# Fitting a minibinder to a DinB-like domain

This site on a DinB-like domain-containing protein from Bacillaceae poses a problem of mixed chemistry. Aliphatic and aromatic side chains lie close to lysines, histidines and aspartates, spread over helices, strands and proline-rich loops. A binder has to cover greasy surface without stranding polar groups away from water.

The target sequence: MQENEKIRAELLQLVEDLSDDELNERVEENSWTIMQVLQHLHLLEKVVAKSISKSLLTDHVNPTSEKPIHLTTDRRKKIDAPPFVSPTEEYITLAEMKIMLEESRSQFIHALSGIPEELLENKSFPHPVFNDLSIKQWIPFIGLHEKRHMKQIEELKGKLSKV

The starting minibinder, 82 residues long: MELSREQLKKLLKRMGEAAKEYGGEFYEIFKKLVESKPTEYNYSIIQNFVRDRDIDVKKISEDELAIALAFLFLMAILMEYQ

Predicted complex (target, then binder):
Amino acid sequence: MQENEKIRAELLQLVEDLSDDELNERVEENSWTIMQVLQHLHLLEKVVAKSISKSLLTDHVNPTSEKPIHLTTDRRKKIDAPPFVSPTEEYITLAEMKIMLEESRSQFIHALSGIPEELLENKSFPHPVFNDLSIKQWIPFIGLHEKRHMKQIEELKGKLSKV
Amino acid sequence: MELSREQLKKLLKRMGEAAKEYGGEFYEIFKKLVESKPTEYNYSIIQNFVRDRDIDVKKISEDELAIALAFLFLMAILMEYQ
């Protein structure tokens, strides 16, 4: 979790100098805005937190091998998201998004609270690329996923200043 | 292991109910994903999940399978299009 907190601080610093209008500006017709990227990070963290909590309600254990999750930060392969997977087209302020990001982080930390090390290693649930990840691997995955999208935000920032 | 078309239809409905338990926003995302693809495509994803994991459908509850598949569908959208 300490690395994830460092990455989250870097993410927020990356967007701190942008106005709400810039964060919500669509610079490419078929791409997310910076704010929509932030919403996506919030939604992913929230659904992972809920999946951790749900996995703890069953006795089912599914040990899985360690996966190369560090590849998550590699943006050389990109797939444009369909518009309907963007959470909303609504204008969201940075102040509102900071609250949302803190809420999903709090849910994630709460879901991890008190889990024995054995269950961290032996409880797993599906990842669409890596197949199954253990709860222990999902933790650093959250940070790596944020790093991947920070690269996307940097690309989008470069396109903003030309308006 | 192959699921019948009737089992697939029932399971897809239960997957939607599982997504709703994750939250209203996830139910809406799940609905849009399912509606954006032909039914046969959605059924093939379910069949491949069961086949690739060698799941014995007689030994796992439909609710547990629906929860895992709903999560997989939601994660595929949230992660593969990033």
């Amino acid at each position: 979790m300490q690395e994830n907190e460092k990455i989250r601080a870097e993410l927020l610093q990356l967007v701190e100098d942008l106005s709400d209008d810039e964060l919500n500006e669509r610079v490419e017709e078929n791409s997310w805005t910076i704010m929509q990227v932030l919403q996506h990070l919030h939604l992913l963290e929230k659904v992972v937190a809920k999946s951790i909590s749900k996995s703890l309600l069953t006795d089912h254990v599914n040990p899985t091998s360690e996966k190369p999750i560090h590849l998550t930060t590699d943006r050389r392969k990109k797939i444009d998201a369909p518009p309907f997977v963007s959470p909303t087209e609504e204008y969201i302020t940075l102040a509102e998004m900071k609250i949302m990001l803190e809420e999903s982080r709090s849910q994630f930390i709460h879901a991890l609270s008190g889990i024995p090390e054995e269950l961290l290693e032996n409880k797993s649930f599906p990842h669409p690329v890596f197949n199954d990840l253990s709860i222990k691997q999902w933790i650093p995955f959250i940070g790596l996923h944020e790093k991947r999208h920070m690269k996307q935000i940097e690309e989008l920032k470069g396109k903003l200043s030309k308006v | 292991m192959e699921l019948s078309r009737e089992q697939l239809k029932k399971l897809l409905k239960r997957m939607g109910e599982a997504a709703k338990e994750y939250g209203g926003e996830f139910y809406e995302i799940f609905k849009k994903l399912v509606e954006s693809k032909p039914t046969e495509y959605n059924y093939s994803i379910i069949q491949n999940f069961v086949r690739d994991r060698d799941i014995d459908v007689k030994k796992i509850s439909e609710d547990e399978l629906a929860i895992a598949l709903a999560f997989l569908f939601l994660m595929a959208i949230l992660m593969e299009y990033q």

Every structure and every change in binding described here is computed, not measured. Each variant is built on the best design so far, called the template, and compared with it. All substitutions are in the binder.

(1) L78Q replaces a helix 4 leucine that rests against target Leu43 and Leu44 and hydrogen-bonds through its backbone to target His40. The substitution is predicted to weaken binding. No reliable pose emerges, but a polar amide is probably a poor partner for two leucines.

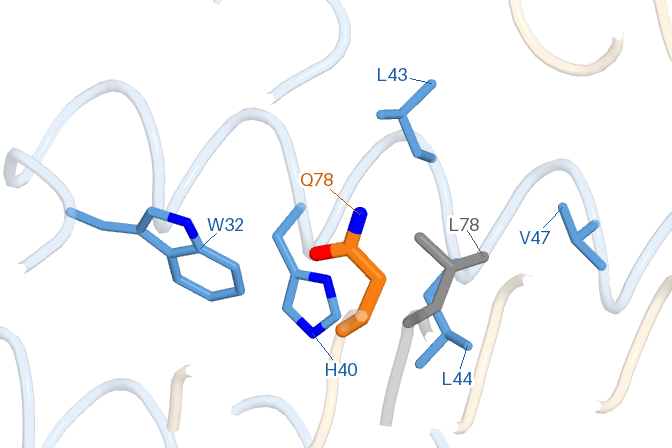
L78Q, with the old side chain in gray, the new one in orange and target residues, including His40, Leu43 and Leu44, in blue. The close-ups each come from a single predicted structure, whose polar contacts are dashed; the text follows the consensus of the predictions, so the two can differ.

(2) E25Q neutralizes a helix 2 glutamate that forms a salt bridge with target Lys46. The model reports essentially unaltered binding. The variant cannot be placed with confidence, though the result suggests that this charge pair contributes little.

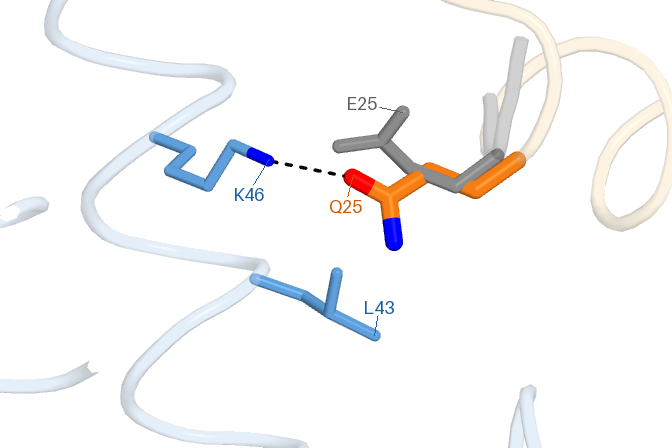
E25Q beside target Leu43 and Lys46.

(3) F71D and Q82R come together. Phe71, on helix 4, touches target Val47, Ser51, Phe125, Pro126 and Trp138, while the terminal Gln82 meets target Arg148 and His149. The complex is likely looser than with the template. Its geometry is uncertain. Burying a carboxylate among nonpolar groups is a plausible cost, but the two effects cannot be separated.

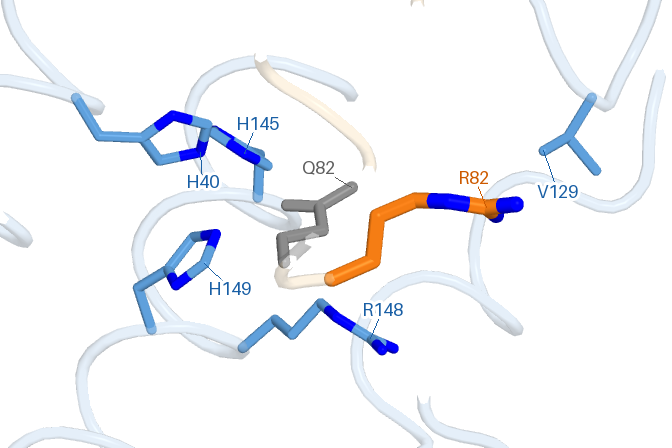
Q82R near target His145, Arg148 and His149.

(4) A68R lengthens a helix 4 residue that only grazes target Pro126. Predicted affinity increases greatly, and this variant becomes the template. Arg68 lies against target Pro126, hydrogen-bonds to the backbone of Ser124 and forms a salt bridge with Asp132. A larger side chain presumably engages strand surface that alanine can hardly reach.

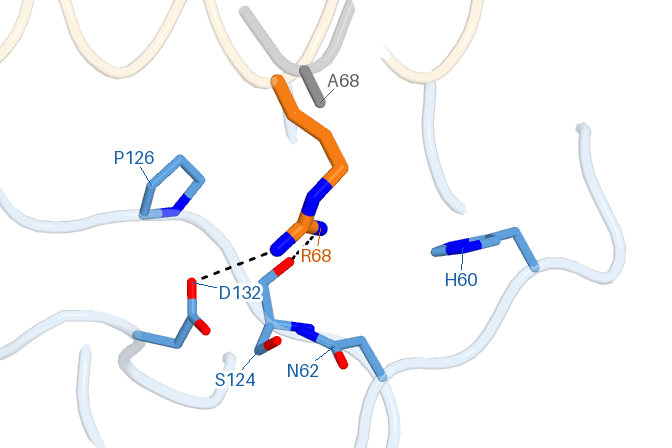
A68R with target Ser124, Pro126 and Asp132.

(5) I77G removes a helix 4 side chain touching target Val85, and Y81N replaces a tail residue lying along target Asp80 to Pro83. Once both are introduced, the design is expected to bind more tightly, and both carry forward. Gly77 makes little contact, while Asn81 forms a backbone-to-backbone hydrogen bond with target Ile79. Binder Leu33 and Glu80 now reach target Val85 and Ala81, respectively. Less bulk may let the binder settle differently against this loop, though neither substitution can claim the credit alone.

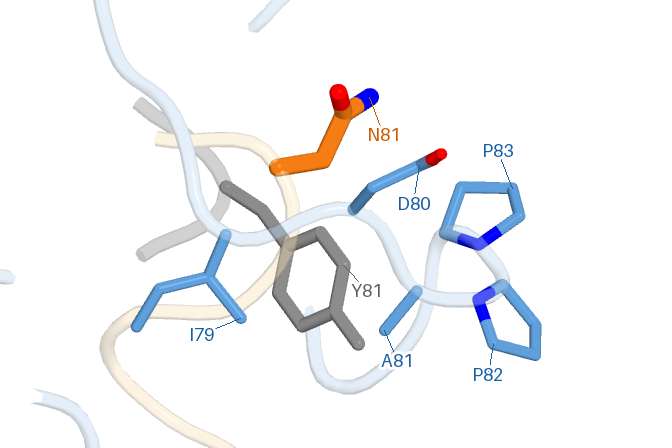
Y81N along the target loop from Ile79 to Pro83.

(6) F26W enlarges a helix 2 ring touching target Leu43, Lys46 and Val47, while F71S removes the ring nestled among target Val47, Phe125 and Trp138. The pair weakens modelled binding. Trp26 keeps the same partners, but Ser71 offers only a hydrogen bond to target Ser51. Lost nonpolar packing at 71 is a likely cause, although the tryptophan may contribute.

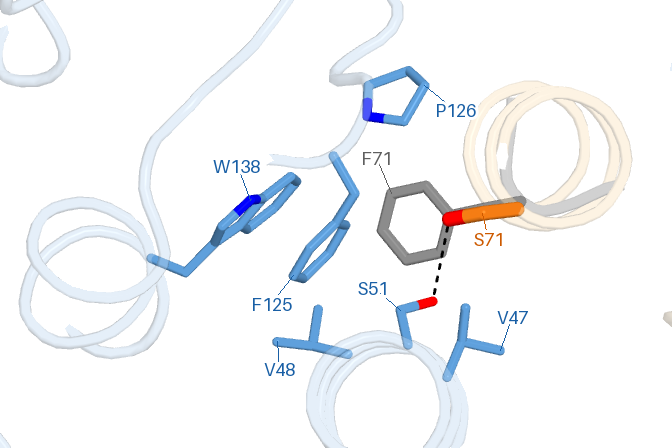
F71S among target Val47, Ser51, Phe125 and Trp138.

(7) E28K reverses the charge of a helix 2 residue with no lasting target contact. Computed binding is about the same. Lys28 finds no steady partner either, which probably explains the indifference.

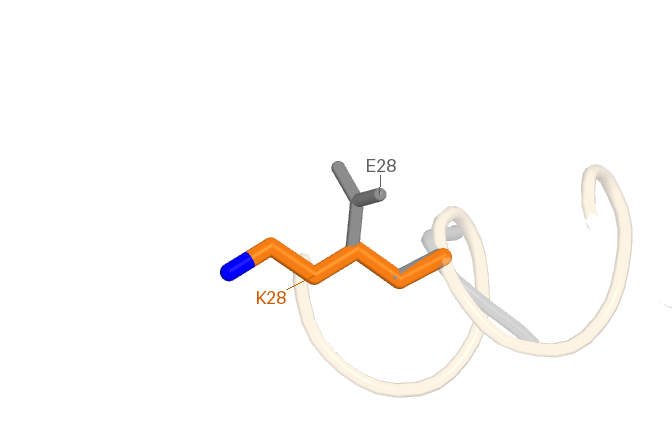
E28K, with no target residue close enough to be drawn.

(8) M79F changes a helix 4 methionine that contacts target Leu44, His127, Pro128 and Phe141. The resulting complex is predicted to be looser than the template's. Phe79 keeps those neighbors and adds target His145, but other contacts disappear, including that of binder Phe26 with target Leu43. The rigid ring may shift the binder where flexible methionine adapts.

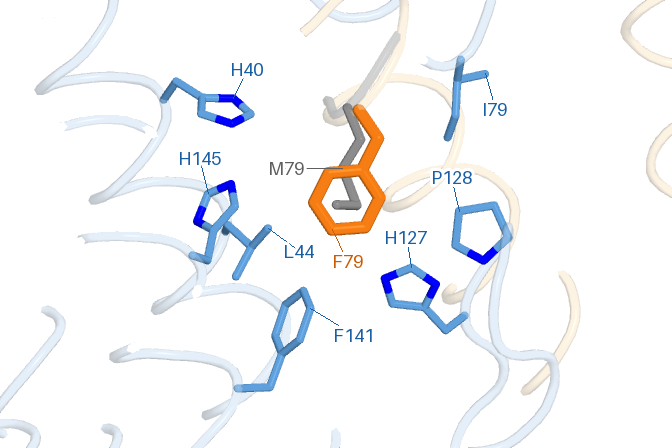
M79F with target Leu44, His127, Pro128, Phe141 and His145.

(9) R53K alters the helix 3 partner in a salt bridge with target Asp132, and L78A trims the leucine lying against target Leu43. Predicted affinity decreases sharply. There is no trustworthy pose to inspect, so lost packing at 78 and a disturbed salt bridge both remain possible causes.

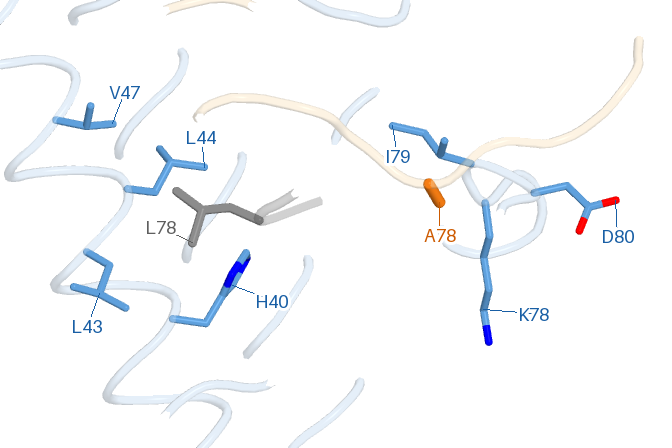
L78A laid onto the earlier design's pose, near target His40, Leu43 and Leu44.

(10) L78Y puts an aromatic ring in place of that same leucine, next to target His40 and Leu43. With it, the design becomes a far weaker binder in the model. Tyr78 keeps the backbone hydrogen bond and touches target His40, Leu43 and Ser86, but the binder's tail loses its hydrogen bonds to target Ile79 and Arg148. The ring may be too bulky to fit without displacing the tail.

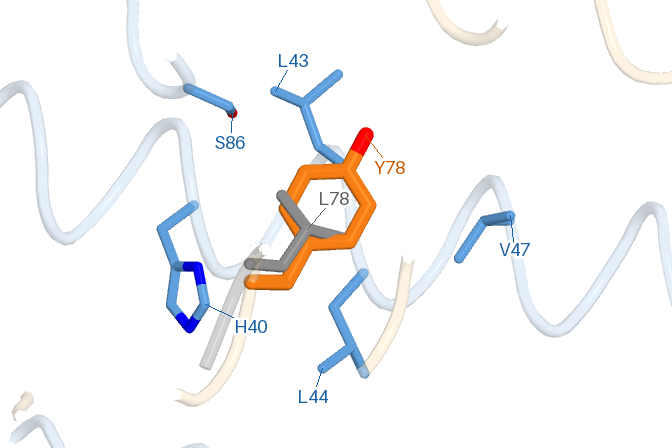
L78Y beside target His40, Leu43 and Ser86.

(11) R68E reverses the charge facing target Ser124 and Asp132, and F71Y adds a hydroxyl to the ring beside target Phe125 and Trp138. Together they are predicted to weaken binding greatly. Glu68 has no stable contact, while Tyr71 hydrogen-bonds to the backbone of target Pro126 but leaves Val48 and Trp138. Repulsion from Asp132 and the cost of burying a hydroxyl could both matter.

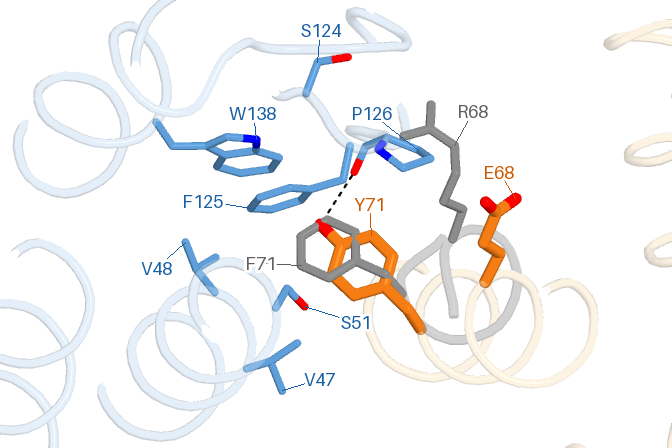
F71Y and R68E with target Val47, Ser124, Pro126 and Trp138.

(12) L33Y replaces a helix 2 leucine that leans on target Val85. The model reports improved binding, and Tyr33 joins the template. The tyrosine has no steady partner in this structure. Binder Phe26 gains target Lys50 and binder Leu72 gains target Pro128, while other contacts lapse, leaving no clear explanation for the gain.

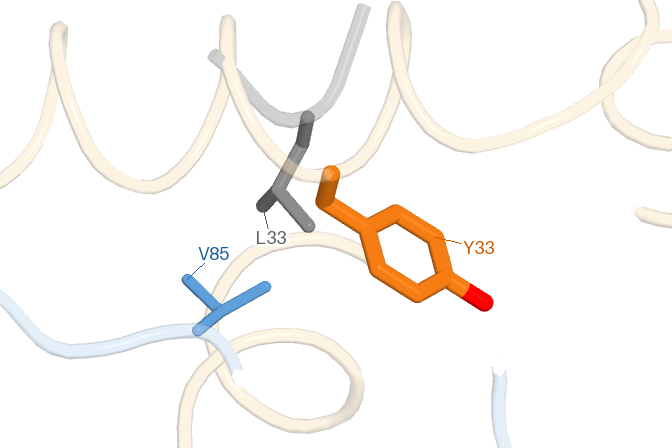
L33Y near target Val85.

(13) I67N and L74I both fall on helix 4, where Ile67 has no persistent contact and Leu74 just brushes target Val47. The complex is likely tighter than with the template, according to the model, and both are kept. Asn67 now hydrogen-bonds to target Lys54, while Ile74 remains marginal. An amide suits a lysine neighbor, which may explain the gain, but neither substitution is tested alone.

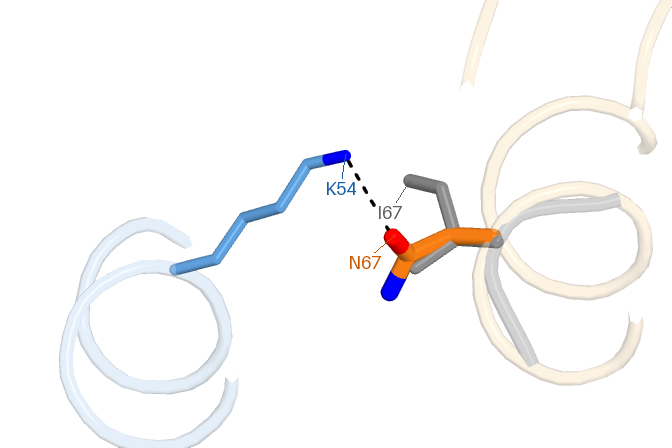
I67N beside target Lys54.

(14) F71I exchanges the ring contacting target Val47, Val48, Ser51, Phe125, Pro126 and Trp138 for a branched aliphatic group. Predicted affinity is roughly maintained, and the template keeps Phe71. Ile71 reaches only target Phe125 and Pro126, but binder Met75 picks up Val47. A smaller nonpolar residue seems adequate, perhaps because its neighbor compensates.

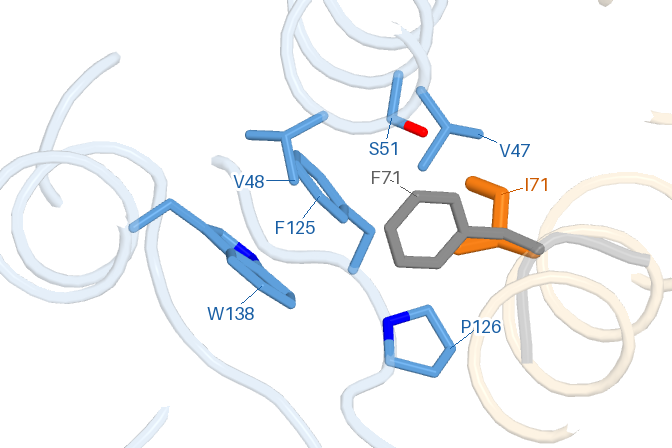
F71I among target Val47, Phe125, Pro126 and Trp138.

(15) R68E, which replaces the arginine bonded to target Ser124 and Asp132, is now paired with F71L in the neighboring nonpolar patch. Once both are in place, the design is expected to bind more weakly. Glu68 merely rests on target Pro126, and Leu71 touches only target Ser51 and Phe125. Since isoleucine is tolerated at 71, suspicion falls on the negative charge near Asp132, though leucine may also fit less well.

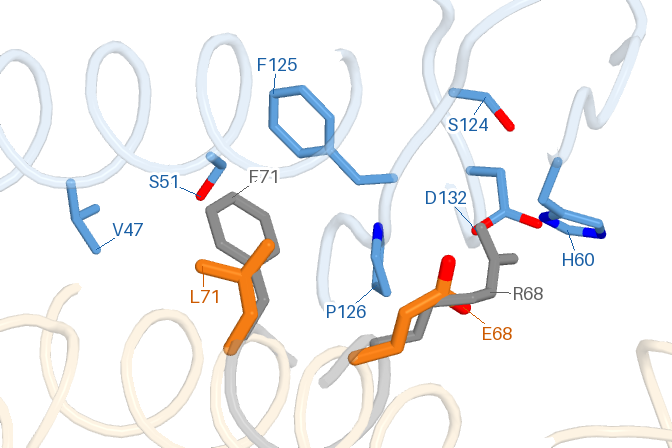
F71L and R68E with target Ser51, Phe125, Pro126 and Asp132.

(16) R68I swaps that arginine, with its links to target Ser124 and Asp132, for a hydrocarbon side chain. It leaves predicted binding about unchanged, so Arg68 stays. Ile68 gives up both polar interactions and sits against target Pro126. Nonpolar packing can apparently stand in for the salt bridge, so the earlier gain over alanine may owe much to size.

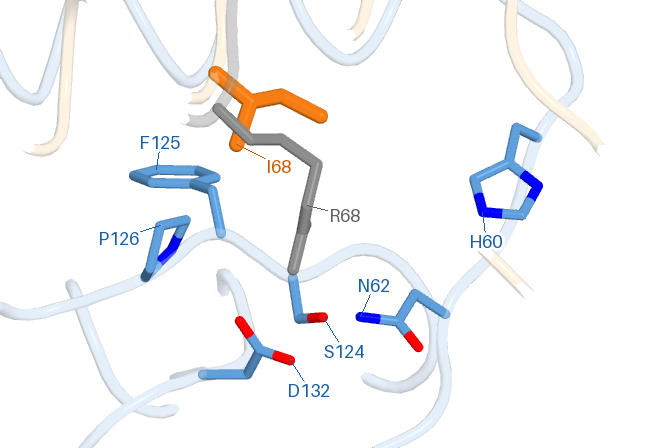
R68I near target Ser124, Pro126 and Asp132.

(17) E64D shortens a helix 4 glutamate that hydrogen-bonds to target His60, and M75H replaces a methionine set among target Leu44, Pro128 and Trp138. The model reports severely impaired binding. Asp64 scarcely reaches His60. His75 retains the methionine's partners and adds target His127, but binder Met79 loses target Leu44. A polar ring in greasy surroundings, the shortened reach at 64, or both could be responsible.

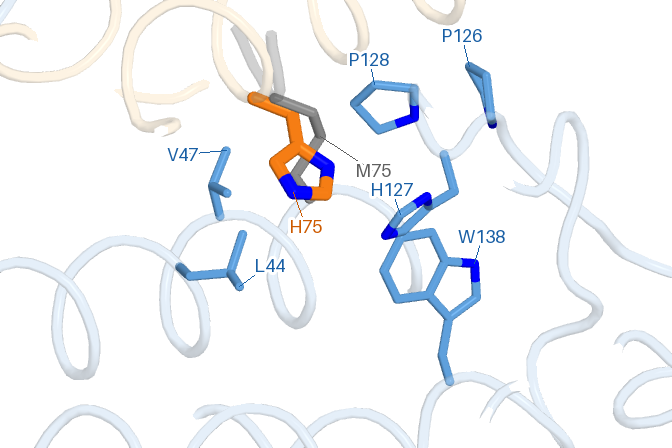
M75H with target Leu44, His127, Pro128 and Trp138.

(18) E64L removes the carboxylate bonded to target His60, and L78V shortens the leucine spanning target Leu43 and Leu44. The modelled complex is likely looser than the template's. Leu64 touches His60 without a hydrogen bond, and Val78 keeps target His40 and Leu44 but misses Leu43. Either loss could matter, as could valine's lower helix propensity.

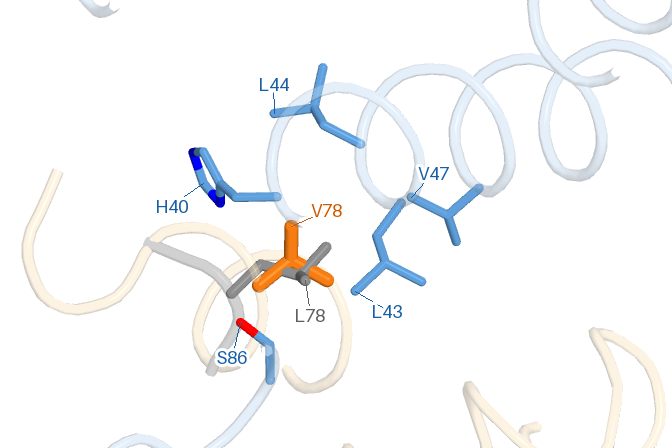
L78V beside target His40, Leu43 and Leu44.

The best design overall is variant 13, which carries L33Y, I67N, A68R, L74I, I77G and Y81N. Its interface is modelled with confidence, and it is predicted to bind far better than the start.

Its sequence: MELSREQLKKLLKRMGEAAKEYGGEFYEIFKKYVESKPTEYNYSIIQNFVRDRDIDVKKISEDELANRLAFLFIMAGLMENQ

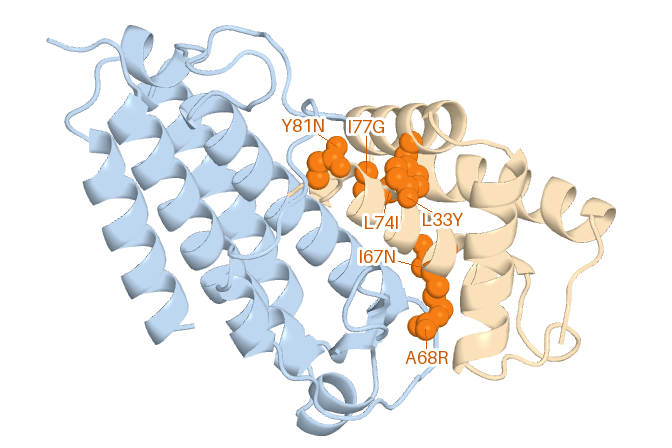
The whole final complex, with the target in pale blue, the binder in pale orange and side chains that differ from the start as orange spheres.

The predictions favor a nonpolar face on binder helix 4, with Phe71, Met75, Leu78 and Met79 covering the target surface around Leu43, Leu44, Val47, Pro128 and Trp138. Shape appears to matter: leucine is preferred at 78 over glutamine and especially tyrosine, and methionine at 79 over phenylalanine. Position 71 accepts phenylalanine or isoleucine. Position 68 does best with a side chain large enough to engage the target's strands, either arginine reaching Ser124 and Asp132 or isoleucine lying on Pro126.

Around this core, the favored design pairs binder Glu64 with target His60 and binder Asn67 with target Lys54. It also places Tyr33, Gly77 and Asn81 near the target loop from Ile79 to Val85, with Tyr33 touching Phe84 in the final model. Of these peripheral choices, only Tyr33 is tested alone. Beyond the poor fits at 78 and 79, the predictions argue against a negative charge at 68, polar side chains at 71 or 75 and a shorter one at 78, though these warnings all rest on paired substitutions.